# Substitutions in a nanobody directed at coronafacic acid synthetase

The site on bacterial coronafacic acid synthetase posed a problem of mixed chemistry. Its short helices and loops placed aromatic and aliphatic side chains beside serine, threonine and acidic residues, so a binder had to cover nonpolar surface while accommodating polar groups. Every effect on binding described here was computed from predicted structures, and none was measured.

Target sequence: MTMQSDKQSVIERIKKIVATQLDVDIPIDQIGNEDGFLSAIGVDSIGFIELRYQCEAEFDIKVKDEDFTPKNFLNCETLSAFILGKKETSKI

Starting nanobody: QVQLQESGGGLVQAGGSLRLSCAASGRTSRIMAMGWFRQAPGKEREFVAAVGTVFPETYYADSVKGRFTISRDNAKNTVFLQMNSLKPEDTAVYYCAGSRIYDGLGSESAYAYWGKGTQVTVSS

Predicted starting complex, target first:
Amino acid sequence: MTMQSDKQSVIERIKKIVATQLDVDIPIDQIGNEDGFLSAIGVDSIGFIELRYQCEAEFDIKVKDEDFTPKNFLNCETLSAFILGKKETSKI
Amino acid sequence: QVQLQESGGGLVQAGGSLRLSCAASGRTSRIMAMGWFRQAPGKEREFVAAVGTVFPETYYADSVKGRFTISRDNAKNTVFLQMNSLKPEDTAVYYCAGSRIYDGLGSESAYAYWGKGTQVTVSS
């Protein structure tokens, strides 16, 4: 499994969370990797809190308040990069 | 829609303290940040402070840093501005504002929702 394959798998799992658990009205196949969660997809304040919790559960990571930032939670691309970084650190 | 209601304004002597509250009601899940602006007579409205409703970042104008503290209670959709060491220059109408974004929060243009304002008067 390559780093690109792992990232695409993480992105697909994020898209499933977004499409099925955040009360957004968007089909999973219409979510682009660089579509902004707020600006393009319409995730609201409640949805961001739920996204944080669902990512912790799905990927077995802790999202500290200092990491719960607009930059990390911008889109599937940035969020997947953050998640992969956390999983790498957690293995140490 | 969204309604913003300020409270806690009044008359206070220089060096005193005052705590402003802003309660948001209606469809508040679109509010990503809340902030305070103020306008003295004959002056442009200016940024005071802002806080995110989701992401825990606070922002302050240089003129109030160290004296004012913004905080929030998201369970009640309420934001507070604790104003200490008040000066006559702090006399203004203070407006609560809500933003659907979390960039550029020092600019009025970032804010979609506005309260009616509450008067703060600091006597010498």
């Amino acid at each position: 499994m390559t780093m690109q394959s792992d990232k695409q798998s993480v992105i697909e799992r994020i898209k499933k969370i977004v499409a099925t658990q955040l009360d957004v009205d968007i089909p999973i196949d219409q979510i682009g990797n660089e579509d902004g969660f707020l600006s393009a997809i319409g995730v609201d304040s409640i949805g961001f809190i739920e996204l944080r919790y669902q990512c912790e559960a799905e990927f077995d990571i802790k999202v500290k308040d200092e990491d719960f930032t607009p930059k990390n939670f911008l889109n599937c691309e940035t969020l997947s990069a953050f998640i992969l970084g956390k999983k790498e650190t957690s293995k140490i | 829609q969204v309604q913003l209601q300020e409270s806690g304004g009044g008359l206070v002597q220089a060096g005193g303290s005052l705590r402003l509250s802003c309660a948001a009601s209606g469809r508040t899940s679109r509010i990503m940040a809340m902030g305070w602006f103020r306008q003295a007579p004959g002056k442009e409205r200016e940024f005071v402070a802002a806080v995110g409703t989701v992401f825990p970042e606070t922002y302050y104008a240089d003129s109030v840093k160290g004296r004012f503290t913004i905080s929030r209670d998201n369970a009640k959709n309420t934001v507070f501005l604790q104003m200490n060491s008040l000066k006559p220059e702090d006399t203004a109408v203070y407006y609560c504002a809500g933003s659907r974004i979390y960039d550029g929060l020092g600019s009025e243009s970032a804010y979609a929702y506005w309260g009616k304002g509450t008067q703060v008067t600091v006597s010498s």

Residues are numbered sequentially along each chain, without an antibody numbering scheme. All substitutions were in the nanobody, and each variant was compared with the incumbent, the best design up to that step.

## 1. T28S+S29Y

The T28S+S29Y variant was expected to bind more weakly than the incumbent. In CDR1, T28 had only grazed target S45, whereas S29 had hydrogen-bonded to target D44 and S45 and rested against I46. The variant could not be placed reliably. Tyrosine may have been too bulky for this polar spot, but the substitutions were not separated.

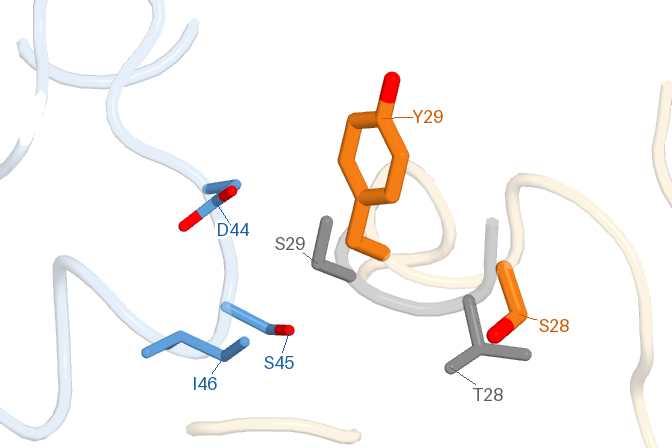
T28S+S29Y near target D44, S45 and I46, with old side chains gray, new ones orange and target residues blue. These views use one predicted model apiece and draw its polar contacts as dashes; the text counts only contacts that most of the models share.

## 2. T53I

With T53I, the interface was predicted to bind about as well as before. This CDR2 threonine had lightly brushed target S45, and isoleucine made no persistent contact. Little appeared to depend on the hydroxyl at this stage, and T53 was retained.

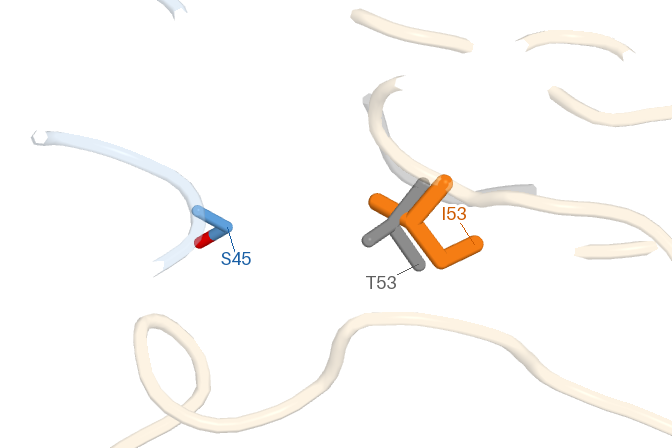
T53I near target S45.

## 3. F55L

The computed outcome for F55L was a large loss. The F55 ring in CDR2 had lain against target F48, F68, T69, P70 and F73, and the leucine variant had no dependable binding mode. Leucine is also hydrophobic, which suggested that this patch needed the size or flat face of a ring.

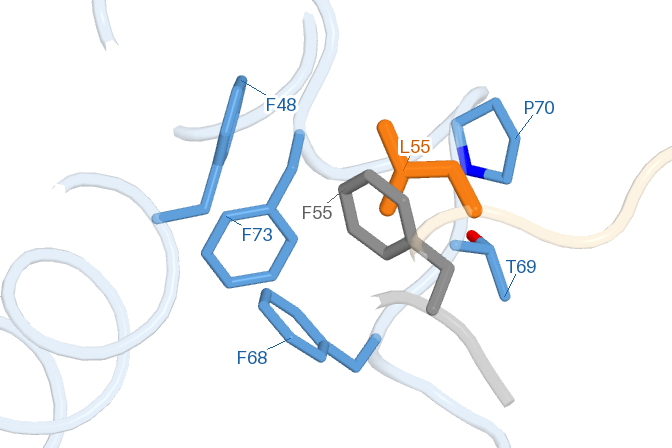
F55L with target F48, F68, T69, P70 and F73.

## 4. M32L

When M32L was introduced, the modelled complex was weaker. The CDR1 methionine had reached target L38, S45 and F48; with leucine, the orientation of the nanobody became uncertain. A slender, flexible chain probably fitted among these residues better than a branched one.

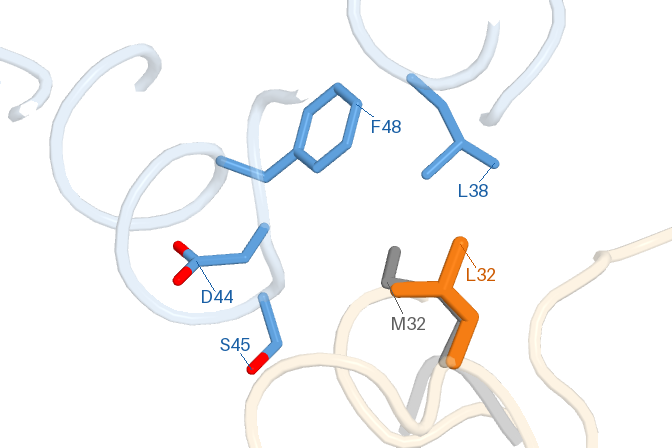
M32L with target L38, D44, S45 and F48.

## 5. M32R

M32R was predicted to disfavor binding strongly. No trustworthy arrangement replaced the methionine contacts with target L38, S45 and F48. Arginine is long and flexible too, but its charge would presumably be costly to bury against leucine and phenylalanine, even with target D44 nearby.

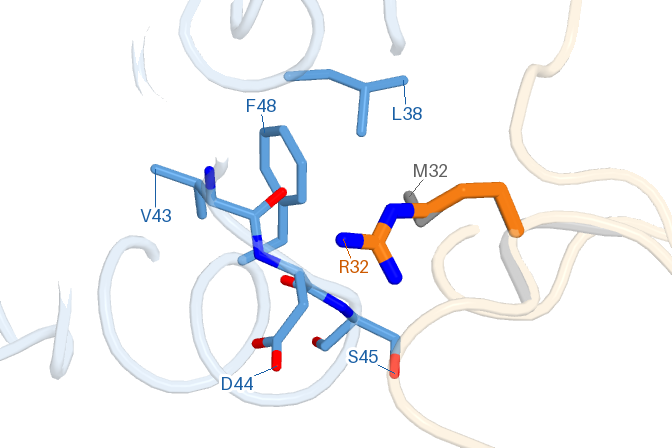
M32R, overlaid on the earlier design's pose, with target L38, V43, D44, S45 and F48.

## 6. F55P

One would expect the F55P variant to bind far more weakly than the incumbent. The model no longer settled on a complex. Proline offers little of the surface that phenylalanine had presented to the target's aromatic patch, and it may also have bent CDR2 unfavorably.

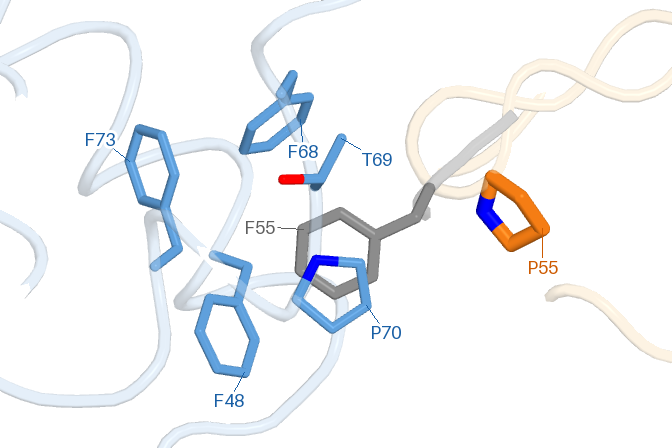
F55P with target F48, F68, T69, P70 and F73.

## 7. V54A

For V54A, the interface was predicted to bind far better. Valine in CDR2 had touched target S45 and F68. Alanine kept only the S45 contact, while nanobody M32 gained one with target D44. Removing the branch may have relieved crowding and let the loops seat more comfortably. This variant became the incumbent.

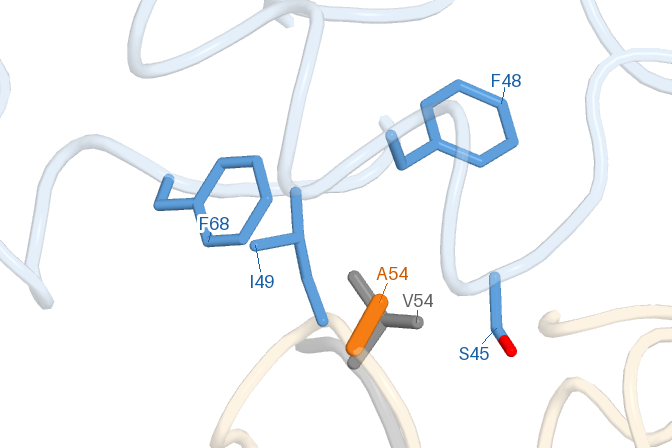
V54A with target S45, F48, I49 and F68.

## 8. A54P+F55A

The binding prediction for A54P+F55A was a large loss. A54 had rested on target S45 and F55 on the aromatic patch, but the variant's position was unresolved. Losing the ring could have sufficed, given steps 3 and 6, so the effect of proline remained unknown.

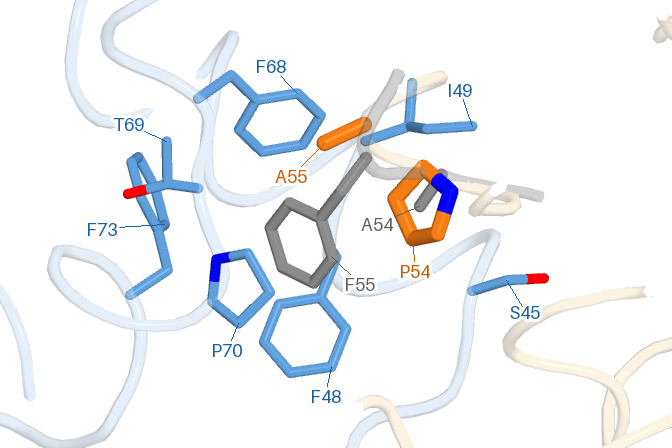
A54P+F55A, overlaid on the earlier design's pose, with target S45, F48, I49, F68, T69, P70 and F73.

## 9. S29Q+Y102L

With S29Q+Y102L, the computed complex was tighter. Q29 kept the main-chain hydrogen bond to target S45 but gave up serine's interactions with D44. In CDR3, tyrosine had met target L38, F48 and P70, and leucine kept L38 and P70. Nanobody T53 gained a hydrogen bond to target S45. That bond, or leucine's fit to a nonpolar surface, may have helped, but neither substitution could be credited alone. Both were carried forward.

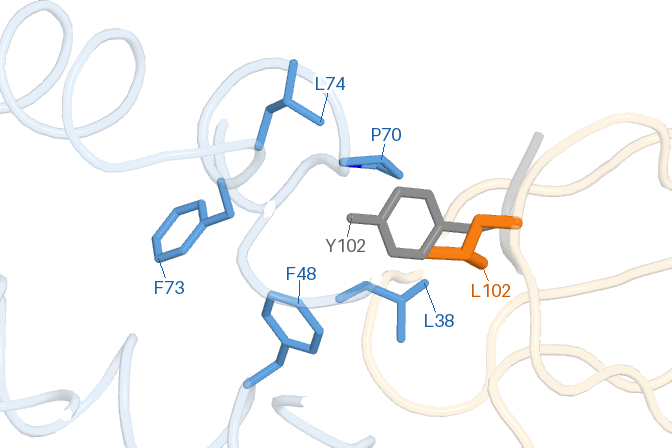
Y102L with target L38, F48, P70, F73 and L74.

## 10. E57A

E57A had an essentially neutral influence on predicted binding. The CDR2 glutamate had only skimmed target P70, and alanine formed no lasting contact. The carboxylate apparently contributed little overall, and the incumbent stood.

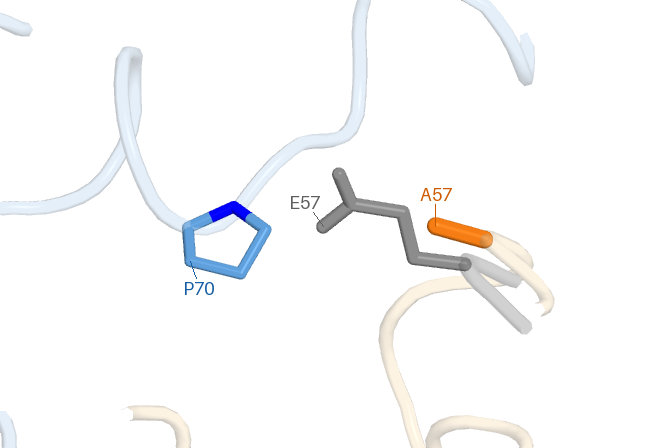
E57A near target P70.

## 11. A54L+P56G

The A54L+P56G variant was expected to bind much more weakly. In the incumbent, A54 touched target S45 and F68, and P56 lay against target D65 and F68. The variant gave no credible docking. Leucine could have crowded the interface and glycine loosened CDR2, but this step could not distinguish the two.

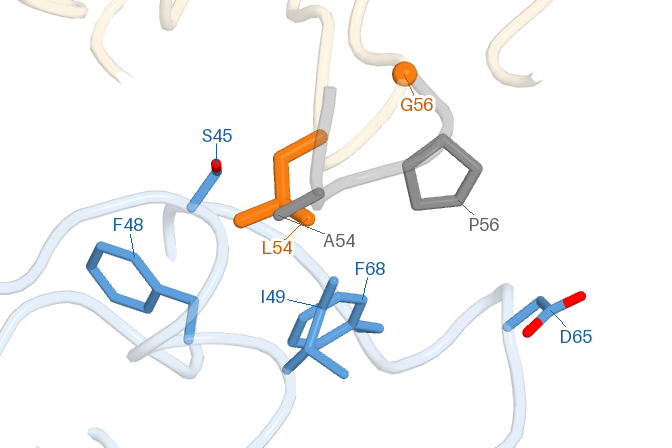
A54L+P56G with target S45, F48, I49, D65 and F68.

## 12. P56G

For P56G alone, the modelled interface bound far worse. Glycine lost proline's contacts with target D65 and F68, and the hydrogen bond from nanobody T53 to target S45 disappeared. A new contact between nanobody E57 and target P70 did not compensate. Proline probably both supplied surface and held the loop in shape, and its removal could have accounted for step 11.

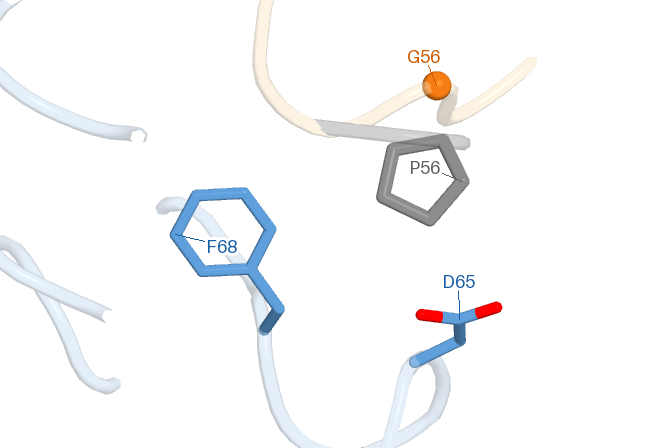
P56G with target D65 and F68.

## 13. F55I

The computed result for F55I was a large loss. Without the ring against target F48, F68, T69, P70 and F73, the nanobody could not be positioned with confidence. Isoleucine, like leucine, seemed unable to stand in for a broad aromatic face.

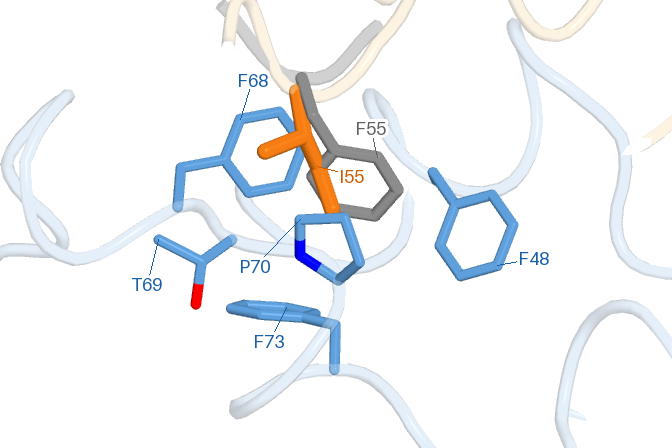
F55I, overlaid on the earlier design's pose, with target F48, F68, T69, P70 and F73.

## 14. G52Y

When G52Y was introduced, the predicted complex was tighter. This CDR2 glycine had made no regular contact, whereas tyrosine reached target P70. Nanobody T53 exchanged its hydrogen bond to target S45 for a packing contact. Aromatic rings pair well with proline, so the added surface plausibly explained the gain. Y52 entered the incumbent.

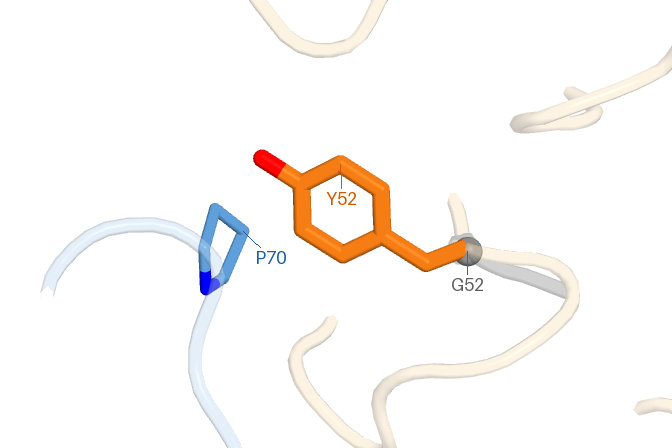
G52Y with target P70.

## 15. I31R+P56I

I31R+P56I was predicted to disfavor binding strongly. I31 in CDR1 had shared a backbone hydrogen bond with target S45, and P56 had contacted target D65 and F68. The variant's binding geometry was indeterminate. The result agreed with a need for proline at position 56, although arginine may have contributed.

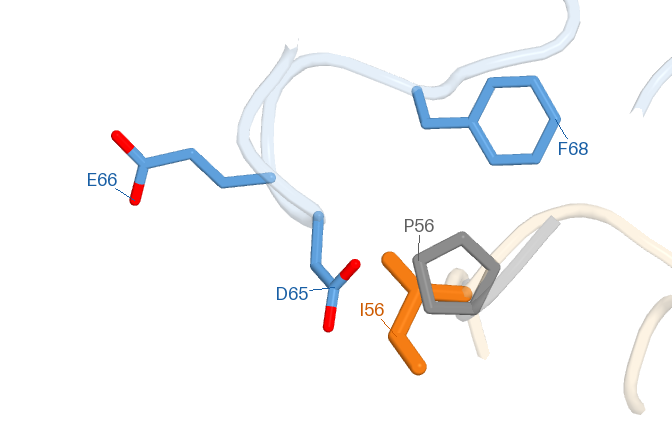
P56I with target D65, E66 and F68.

## 16. A54V+E57V

One would expect A54V+E57V to bind far more weakly than the incumbent. V54 kept alanine's contacts with target S45 and I49 and added F68, while V57, like glutamate, stayed at the fringe of target T69 and P70. Nanobody Q29 gained backbone hydrogen bonding to target S45, and T53 lost its contact there. Step 7 pointed to renewed crowding at position 54, but E57V was never tested alone.

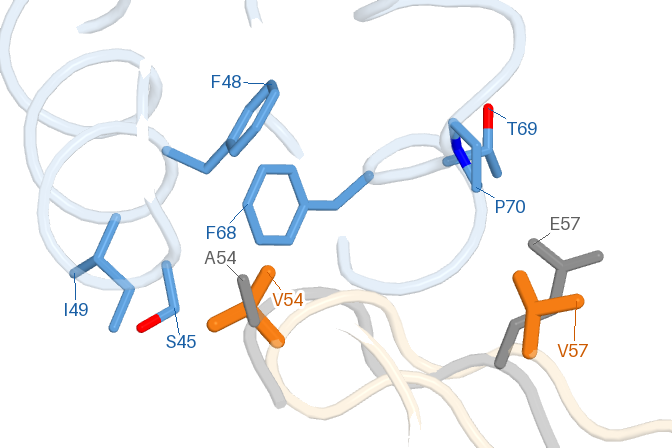
A54V+E57V with target S45, F48, I49, F68, T69 and P70.

## 17. E57Q

For E57Q, the interface was computed to bind better. Glutamate had made only glancing contact with target T69 and P70. Glutamine hydrogen-bonded to the backbone of target D65 and F68 and leaned on T69. Its amide can donate to carbonyl oxygens, as a carboxylate cannot. Since E57A had been neutral, these bonds probably mattered more than removal of the charge. Q57 was kept.

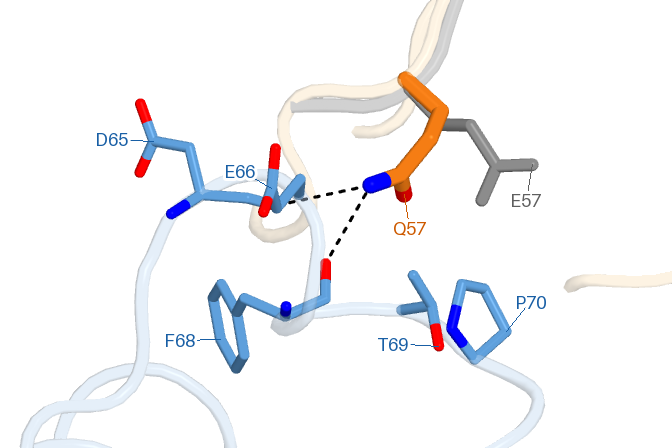
E57Q with target D65, E66, F68, T69 and P70.

## 18. F55I

The prediction for F55I, now in the incumbent carrying Y52 and Q57, was again a large loss. The ring's contacts with the target's aromatic patch gave way to an ill-defined complex. The added interactions nearby had apparently not made phenylalanine dispensable.

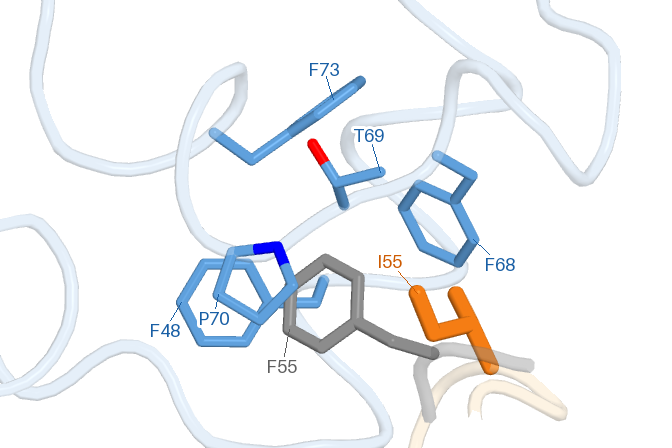
F55I, overlaid on the earlier design's pose, with target F48, F68, T69, P70 and F73.

## 19. F55L+P56N

With F55L+P56N, the modelled complex was much weaker. L55 touched the same target residues as phenylalanine, and N56 replaced proline's packing with hydrogen bonds to the backbone of target D65 and F68. Elsewhere, nanobody Q29 gained contacts with target S45 and I46, and Q57 with P70. However, nanobody T53 lost target S45, A54 lost I49, and Q57 lost its bond to D65. Both positions had been sensitive before, so neither substitution could be singled out. Reaching the same residues evidently did not ensure an equivalent fit.

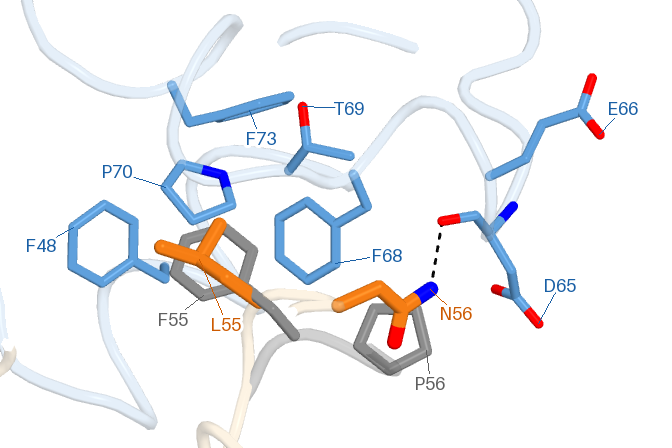
F55L+P56N with target F48, D65, E66, F68, T69, P70 and F73.

## The resulting design

The best design came from step 17 and carried S29Q+G52Y+V54A+E57Q+Y102L. Its interface was modelled with confidence, and it was predicted to bind far better than the starting nanobody.

Final sequence: QVQLQESGGGLVQAGGSLRLSCAASGRTQRIMAMGWFRQAPGKEREFVAAVYTAFPQTYYADSVKGRFTISRDNAKNTVFLQMNSLKPEDTAVYYCAGSRILDGLGSESAYAYWGKGTQVTVSS

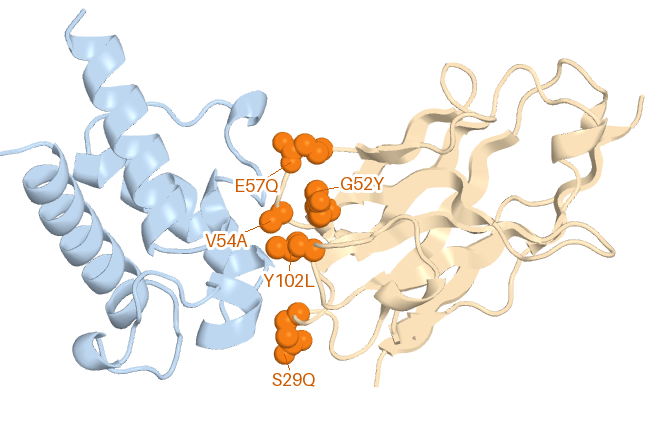
The whole final complex, with the target pale blue, the nanobody pale orange and the side chains that differ from the start as orange spheres.

## What the predictions favored

The predictions favored an interface centered on CDR2. Nanobody F55 supplied an aromatic face to target F48, F68, T69, P70 and F73, flanked by a small A54 against target S45 and I49 and a rigid P56 against target D65 and F68. At the margins, they favored an aromatic residue at nanobody position 52 to cover target P70, and an amide at 57 to bond with the target backbone. In CDR1, the unbranched, nonpolar M32 suited the surface around target L38 and F48. L102 in CDR3 also covered that surface, although its predicted benefit was seen only together with Q29.

The predictions argued against aliphatic replacements for nanobody F55, loss of P56, and branching or positive charge at position 32. Side chains larger than alanine at position 54 also appeared best avoided, even where they reached more of the target.